User: What is the starting design, and how does it sit on its target?

Target, glycerophosphoryl diester phosphodiesterase from Sinobaca: MTQWFAHRGVSIAKPENTMAAFKLAEEKGADGIELDVQLTRDNKVIVMHDLSINRTTNGRGTIRSKTWDDLKKLDAGSWFGGTYEPIPLLEDVVSWLSGNTLLVNIELKGPLKTMPDLIRAVKNIVEPALPASRVIISSFHHPTVVSLHEEWKEPEKALLVSSGLYKPLRYLQQAEVFSLHVKRQTISDKEMVELMEQGITVRVFTVNDEKALQRLINLQVDGIMTDHGILPITLSH

Starting minibinder: MTEEERLREIAKILFKLYVFGKLTYKQFLRLFSKEHGIPYDEDDDDDDDDVNDQIQDYIWYVVDIEDITFDELLNQ

This is the structural model for those sequences.
């Protein structure tokens, strides 16, 4: 059965990567949330997609140039036309997650030099609070994902791709990673079905069009990341 | 200078201008996509997000150590 992940929360209705967006995902009955994490200058783990703070807050600059004390003053909600929302700390999202049953897909973002420190900080926050069975760790930087075999073995690991892969099954087997998160319209239906038949978990991002959602549900892909969180779409025929 | 090196330098300049508030978000998407050959339909909100995702993924590979330096020049 296809799992529904709210992409940065229910980001069509609430400001992305905020507690309001995540709480709406739970309210709507999504199976999980997807979020992006980065380190501040003083190594706090915050939830934000971009390297800069300009698009989704009332501030300017980069995350790596700011301390948490600088960032906690900012409003991450008003750019969306709504009310105040703080930038979440990952620890506060995880504390909230411990009170429900949602899955969480954590995408590792930020400068590559920060990845070892980011992994350790994320693990230290998540591992004591959530069972590994609820956690998926993903990145577009595949060596970072592979390093999790040594740094944080227990949670599911997923490779993100935004284009087609040559011989993806062989690549995944060599990486010892068995979840692939693919950008919509970059992989054929046949190739997705073939990967899933070979035991690969296939999730598709970011899918907002209802016809595309219906097609993916009919294919029974393992997961969908959508800004809607979840829609009442079922197998047709 | 190779084409790859040139594109990386353009990315750094555009990101710096954007971070410093000299470009709006839409101007940043337009200029970056034009210079890097990324197709962009600015009338489609979903395309804004797709183009931004591509840009952010590109930038975090090239704006490694210099992130802190950019911000120190602007924080007044």
């Amino acid at each position: 059965m296809t799992q529904w992940f709210a992409h940065r929360g229910v980001s069509i209705a609430k400001p992305e990567n905020t507690m309001a967006a995540f709480k709406l995902a739970e309210e709507k009955g999504a199976d999980g949330i997807e979020l992006d994490v980065q380190l501040t200058r003083d190594n706090k783990v915050i939830v934000m997609h971009d390297l800069s703070i300009n698009r989704t807050t009332n501030g300017r600059g980069t995350i790596r140039s700011k301390t948490w004390d600088d960032l906690k003053k900012l409003d991450a909600g008003s750019w969306f036309g709504g009310t105040y929302e703080p930038i979440p700390l990952l620890e506060d999202v995880v504390s909230w997650l411990s009170g429900n049953t949602l899955l969480v897909n954590i995408e590792l973002k930020g400068p590559l030099k920060t990845m070892p420190d980011l992994i350790r900080a994320v693990k230290n926050i998540v591992e004591p609070a959530l069972p590994a069975s609820r956690v998926i760790i993903s990145s577009f930087h595949h060596p970072t994902v592979v390093s999790l075999h040594e740094e944080w073995k227990e949670p599911e690991k997923a490779l993100l791709v935004s284009s087609g892969l040559y011989k993806p099954l062989r690549y995944l087997q060599q990486a010892e990673v068995f979840s692939l998160h693919v950008k919509r319209q970059t992989i054929s239906d046949k190739e997705m079905v073939e990967l899933m038949e070979q035991g690969i978990t296939v999730r598709v991002f970011t899918v907002n069009d209802e016809k595309a959602l219906q097609r993916l549900i009919n294919l029974q892909v393992d997961g969908i990341m959508t800004d809607h969180g979840i829609l009442p779409i079922t197998l047709s025929h | 200078m190779t084409e790859e090196e040139r594109l990386r330098e353009i990315a750094k300049i555009l990101f710096k201008l954007y971070v410093f508030g000299k470009l709006t978000y839409k101007q940043f998407l337009r200029l970056f996509s034009k210079e890097h050959g990324i197709p962009y339909d600015e009338d489609d909100d979903d395309d804004d997000d797709d183009v931004n995702d591509q840009i952010q993924d590109y930038i975090w590979y090239v704006v490694d150590i210099e992130d802190i330096t950019f911000d120190e020049l602007l924080n007044q």

Reply: All structures and outcomes here come from a prediction model, not from any assay. Residues belong to the binder unless marked as the target's.

Phe15, Tyr18 and Val19 in helix 1 meet the target's loops around Asn54 and Thr62. In helix 3, Asp50, Asp53 and Asp57 pair with target Arg184, Arg8 and Lys109. Further along, Gln56 and Ile59 touch target Leu51, and Trp60 lies against the target's loop around Gly110.

User: What happens with Phe20 to Lys and Trp60 to Tyr?

Reply: This variant ranks better and becomes the running best. Position 20, previously barely in contact, makes a backbone hydrogen bond to target Arg60. Tyr60 covers less of the Gly110 loop, but reaches target Leu51 and hydrogen-bonds to the backbone of target His49. Either swap could be responsible.

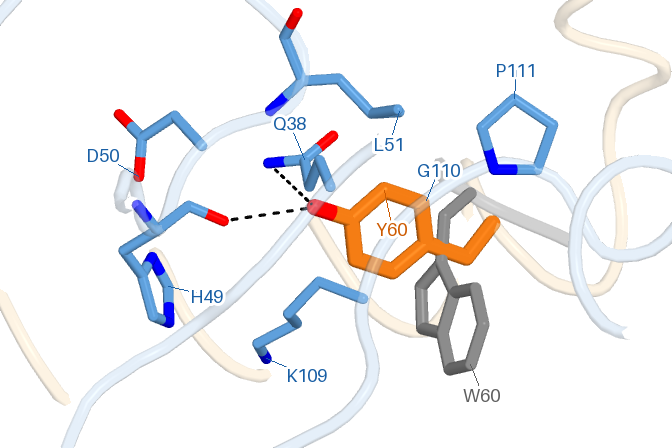
Trp60 to Tyr near target His49 and Leu51, with the old side chain gray, the new one orange and target residues blue. Here and below, any dashes link polar atoms that lie close in one sampled model; only those that persist from model to model count as bonds in the text.

User: Next, Tyr60 to His, Ile65 to Met and Gln76 to Met?

Reply: The ranking is about level, so the running best stays. His60 keeps target Leu51 but loses the hydrogen bond, and neither methionine makes steady contact. In the shifted pose, new salt bridges to target Arg8 and Lys113 may compensate.

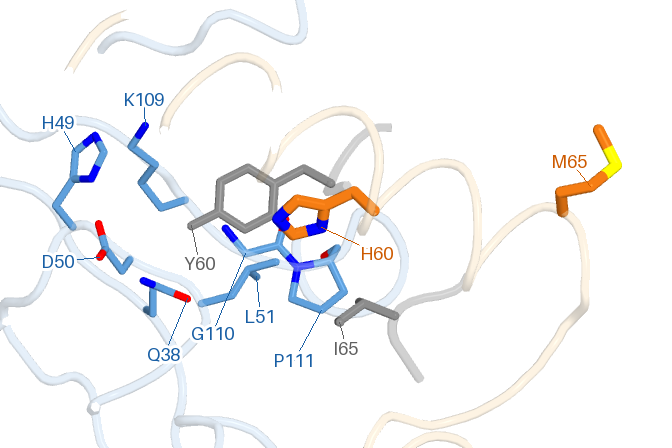
Tyr60 to His and Ile65 to Met, with target Leu51 and Pro111.

User: And Asp57 to Phe with Glu66 to Arg?

Reply: Predicted affinity hardly moves, and neither is kept. Phe57 packs against target Phe140, which the aspartate only grazed, while Arg66 gives up a salt bridge to target Arg64. Gain and loss may cancel.

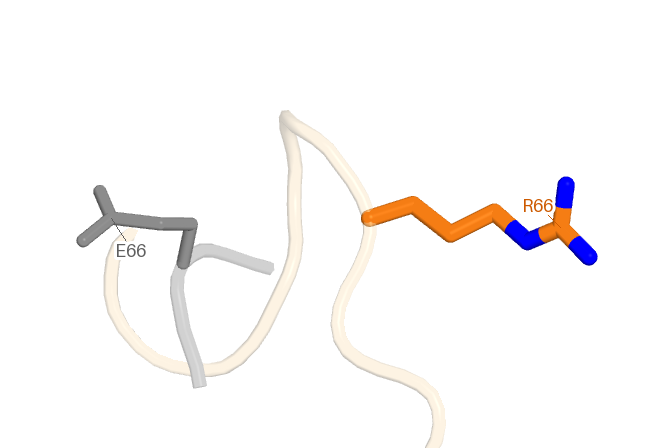
Glu66 to Arg, with the old binder laid onto the new pose.

User: What about Asp46 to Glu, Gln56 to Asn and Gln76 to Asn?

Reply: The prediction is essentially a tie, leaving the running best in place. Asn56 reproduces glutamine's hydrogen bond to the backbone of target Leu51, and the other positions were marginal contacts already.

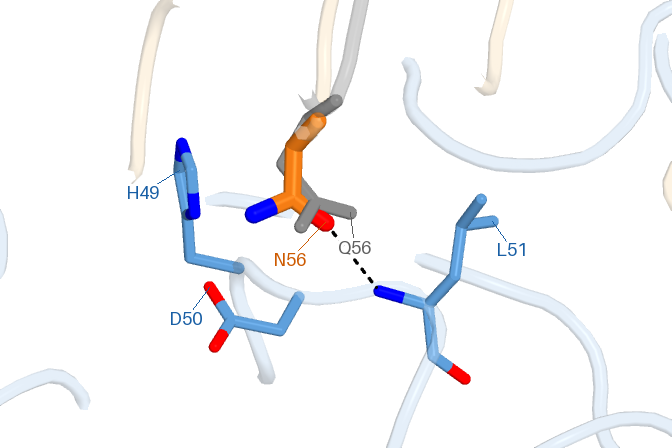
Gln56 to Asn beside target Asp50 and Leu51.

User: Gln56 to Lys, Asp57 to Tyr and Gln76 to Gly?

Reply: These are predicted to destabilize the complex greatly. No reliable pose emerges, so contacts cannot explain it, though lysine does replace the amide that bonded to target Leu51.

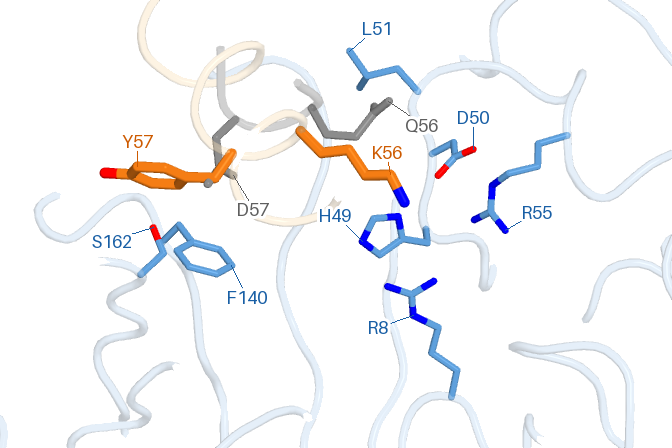
Gln56 to Lys and Asp57 to Tyr, with target Leu51 and Phe140.

User: How do Asp49 to Asn, Asn52 to Met and Glu72 to Leu fare?

Reply: They come out behind in the prediction. Asn49 removes a like-charge pairing with target Asp227, but Met52 loses the hydrogen bond to target Asp50. Leu72, in helix 4, cannot replace glutamate's bonds to target Thr62 and Ser65. The polar losses probably dominate.

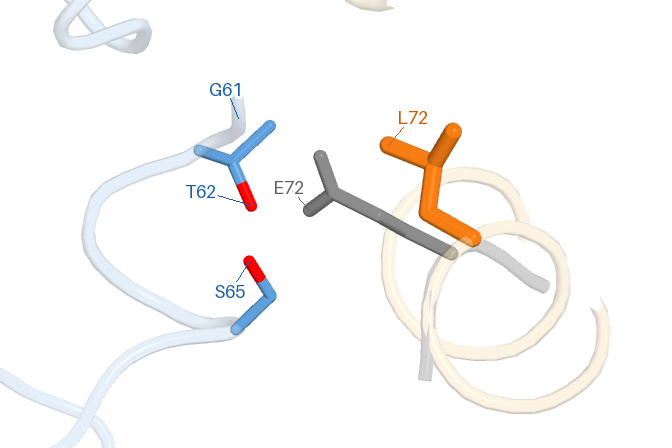
Glu72 to Leu by target Thr62 and Ser65.

User: Tyr25 to Asp, Asp50 to Ala and Gln56 to Ile?

Reply: Predicted affinity falls. The pose shifts, and although Asp25 in helix 2 still touches target Arg55, Ala50 has no charge to pair with target Arg184. Ile56 packs against target Leu51 without a hydrogen bond.

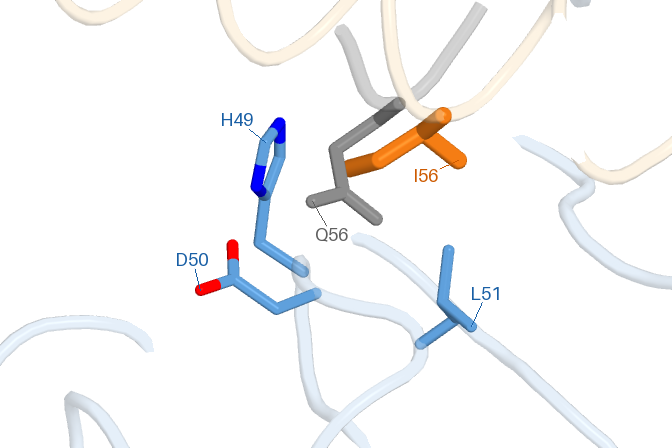
Gln56 to Ile beside target His49, Asp50 and Leu51.

User: What of Phe15 to Ile, Ile59 to Arg and Ile65 to Glu?

Reply: This variant ranks far worse. Ile15 loses phenylalanine's hold on target Ser52 and Thr62, and the pose moves. Both original isoleucines packed against target Leu51, a nonpolar surface that probably suits their charged replacements poorly.

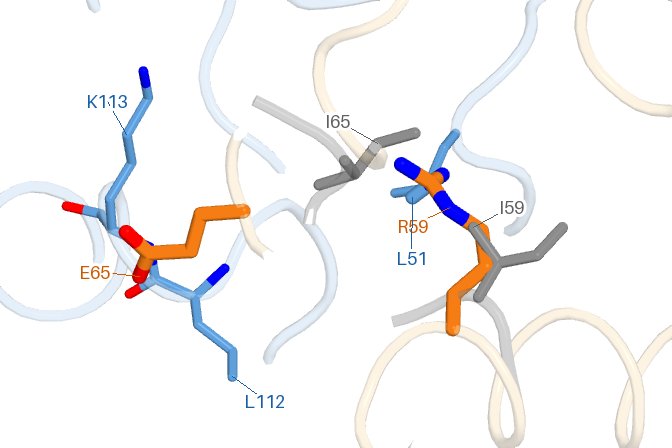
Ile65 to Glu and Ile59 to Arg near target Leu51 and Lys113, with the old binder overlaid on the new pose.

User: Now Tyr25 to Phe, Gln56 to Asn and Tyr60 to Trp?

Reply: Predicted affinity rises, making this the running best. Phe25 stays against target Arg55, and Asn56 both bonds to and packs against target Leu51. Trp60 trades tyrosine's hydrogen bond for added contact with target Gln38 and Pro111. As the pose shifts, Asp49 pairs with target Arg8 and Asp53 with target Lys109, though Asp50 loses target Arg184. No swap can take sole credit.

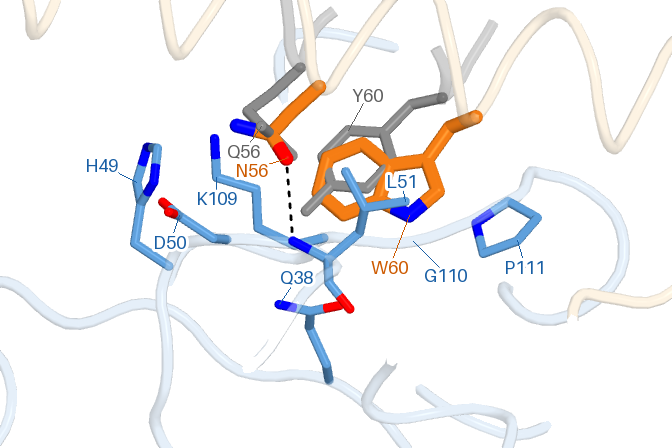
Tyr60 to Trp and Gln56 to Asn, with target Gln38, Leu51 and Pro111.

User: Phe15 to Leu, Lys34 to Glu and Asp45 to Pro?

Reply: These are predicted to stabilize the complex, and all are carried forward. Leu15 keeps only target Leu51, dropping target Ser52 and Thr62, while positions 34 and 45 have no steady contact before or after. Asp71 gains a salt bridge to target Arg41, but the contacts leave the cause unclear.

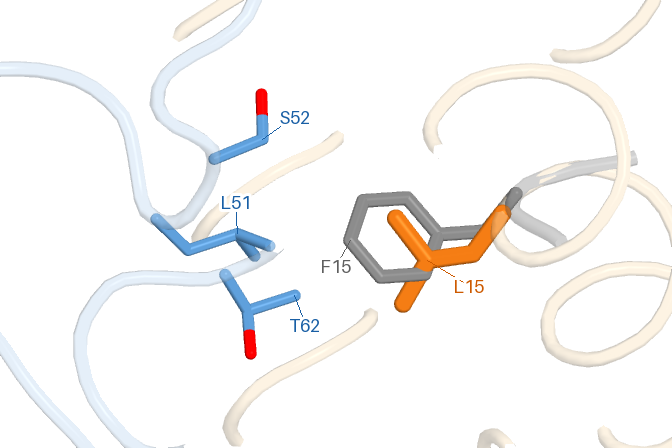
Phe15 to Leu by target Leu51, Ser52 and Thr62.

User: Then Leu15 to Ser, Ile59 to Asp and Asp67 to Glu?

Reply: Predicted affinity falls sharply. The polar replacements at 15 and 59 let go of target Leu51, and Glu67 loses the salt bridge to target Lys113 despite keeping its charge. The pose shifts too.

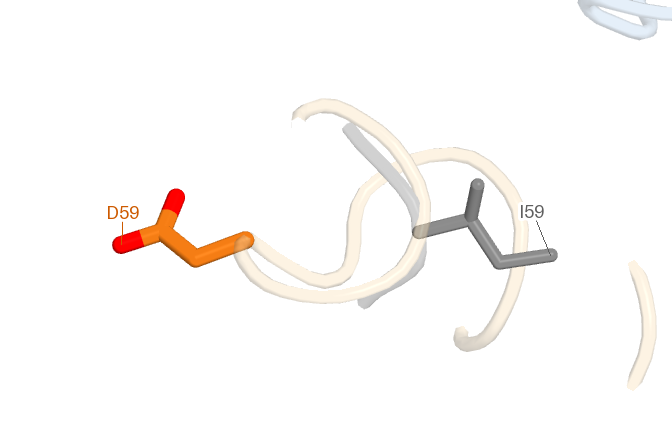
Ile59 to Asp, with the old binder superposed on the new pose.

User: Asn56 to Ile with Trp60 to Asn?

Reply: The pair ranks worse than the running best. Ile56 again lacks the hydrogen bond to target Leu51. Asn60 bonds to the backbone of target Gly110 but loses target Gln38 and Lys109, perhaps a poor exchange for a broad ring.

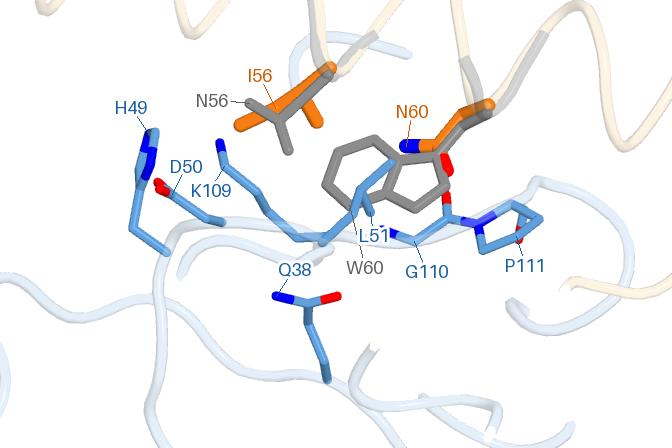
Trp60 to Asn and Asn56 to Ile, with target Leu51 and Gly110.

User: What about Asn56 to Trp, Trp60 to Tyr and Val63 to Ile?

Reply: This comes out far behind in the prediction. Trp56 loses the hydrogen bond, and in the altered pose Leu15 and Ile59 leave target Leu51, suggesting crowding. Tyr60 covers less of the target than tryptophan did, and Ile63 loses valine's contact with target Pro111.

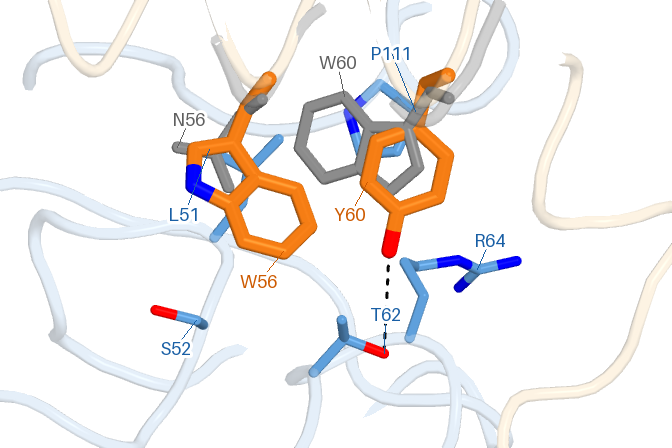
Trp60 to Tyr and Asn56 to Trp near target Leu51 and Pro111, with the old binder laid onto the new pose.

User: Leu15 to His and Asp50 to Glu?

Reply: The variant ranks far worse. His15 still touches target Leu51, but with a more polar side chain. In the running best Asp50 pairs with target Lys183 and Arg184, whereas Glu50 keeps only the lysine. These modest changes do not fully explain so large a drop.

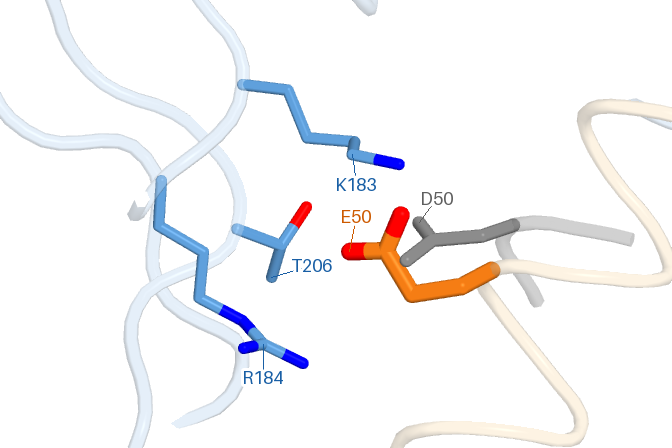
Asp50 to Glu by target Lys183 and Arg184.

User: And Leu15 to Val with Ile59 to Gly?

Reply: They are predicted to destabilize the complex strongly. Both lose target Leu51, the pose moves, and salt bridges rearrange. Neither adds charge, so missing nonpolar bulk is a plausible cause, and glycine may also loosen helix 3.

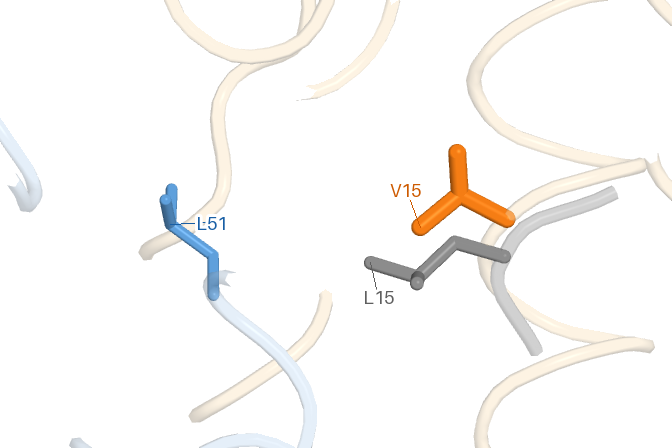
Leu15 to Val with target Leu51.

User: Phe25 to Ile, Ile68 to Leu and Leu74 to Gly?

Reply: Predicted affinity falls. Ile25 retains target Arg55, but Leu68 loses this loop's backbone hydrogen bond to target Lys113. Leu74 only brushed the target, so Gly74 might matter through the binder's own fold.

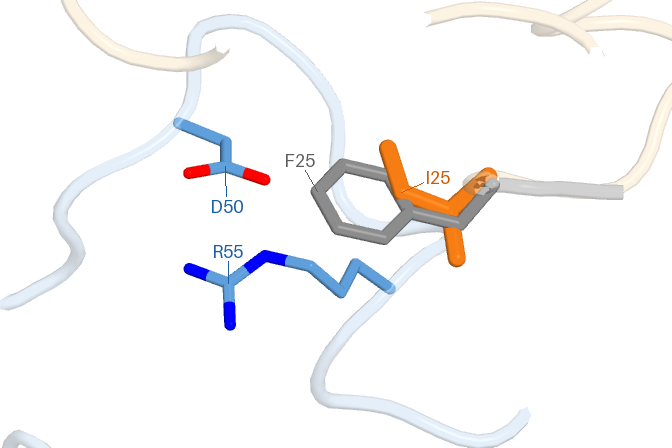
Phe25 to Ile near target Asp50 and Arg55.

User: Lys20 to Thr and Asn56 to Trp?

Reply: This ranks far worse. Thr20 preserves the backbone bond to target Arg60, which casts suspicion on Trp56. As before, it loses asparagine's hydrogen bond, and Leu15 and Ile59 come off target Leu51.

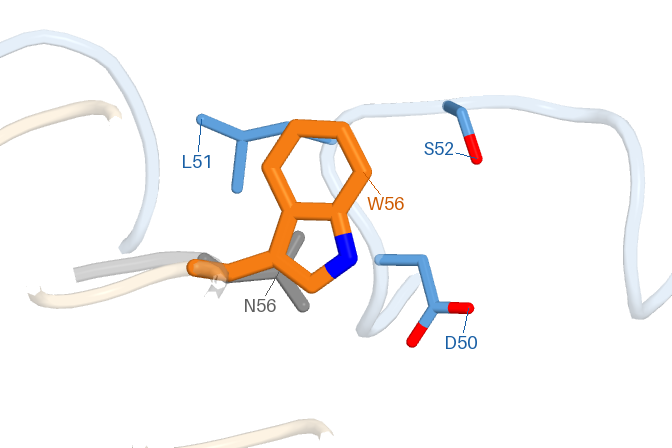
Asn56 to Trp beside target Leu51 and Ser52.

User: Tyr18 to His, Phe25 to Leu and Asp64 to His?

Reply: The variant comes out far behind in the prediction, with no trustworthy pose to interpret. The original residues held target Asn54, Arg55 and, through Asp64, the backbone of target Leu112 and Lys113. Which swap matters is unresolved.

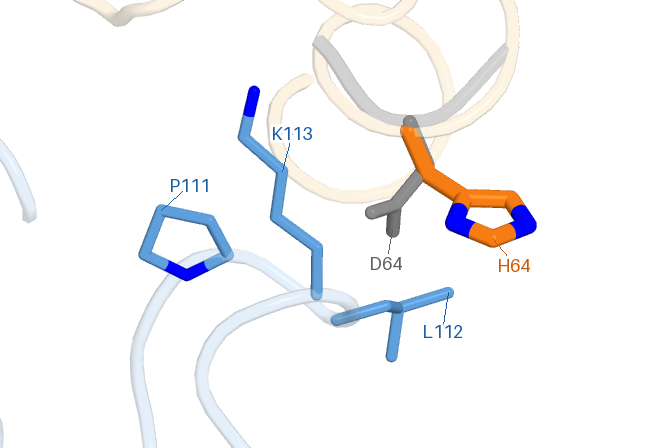
Asp64 to His with target Pro111, Leu112 and Lys113.

User: Which design is best overall?

Reply: The one carrying Leu15, Lys20, Phe25, Glu34, Pro45 and Asn56, with Trp60 restored. It ranks far better than the start, and its predicted interface is confident.

Final sequence: MTEEERLREIAKILLKLYVKGKLTFKQFLRLFSEEHGIPYDEDDPDDDDDVNDQINDYIWYVVDIEDITFDELLNQ

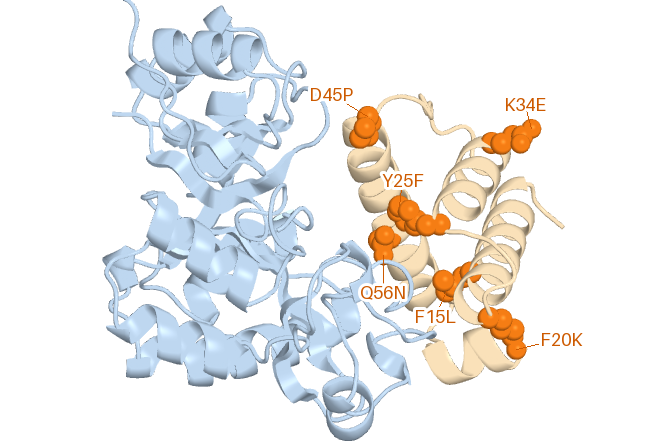
The final complex, with the target pale blue, the binder pale orange and side chains that differ from the start as orange spheres.

User: So what does this target want from a binder?

Reply: The predictions favor nonpolar packing around target Leu51, from leucine or phenylalanine at 15 and isoleucine at 59, supported by Phe70. They favor an amide at 56 to bond with that leucine's backbone, and an aromatic ring at 60 against the target's Gly110 loop. Around this core, aspartates at 49, 50, 53, 67 and 71 meet the target's arginines and lysines, while Asp64 and positions 18 to 20 make hydrogen bonds involving backbone.

Since swaps came in groups, the warnings are inferences: avoid small, polar or beta-branched residues at 15, charge or glycine at 59, and isoleucine, lysine or tryptophan at 56.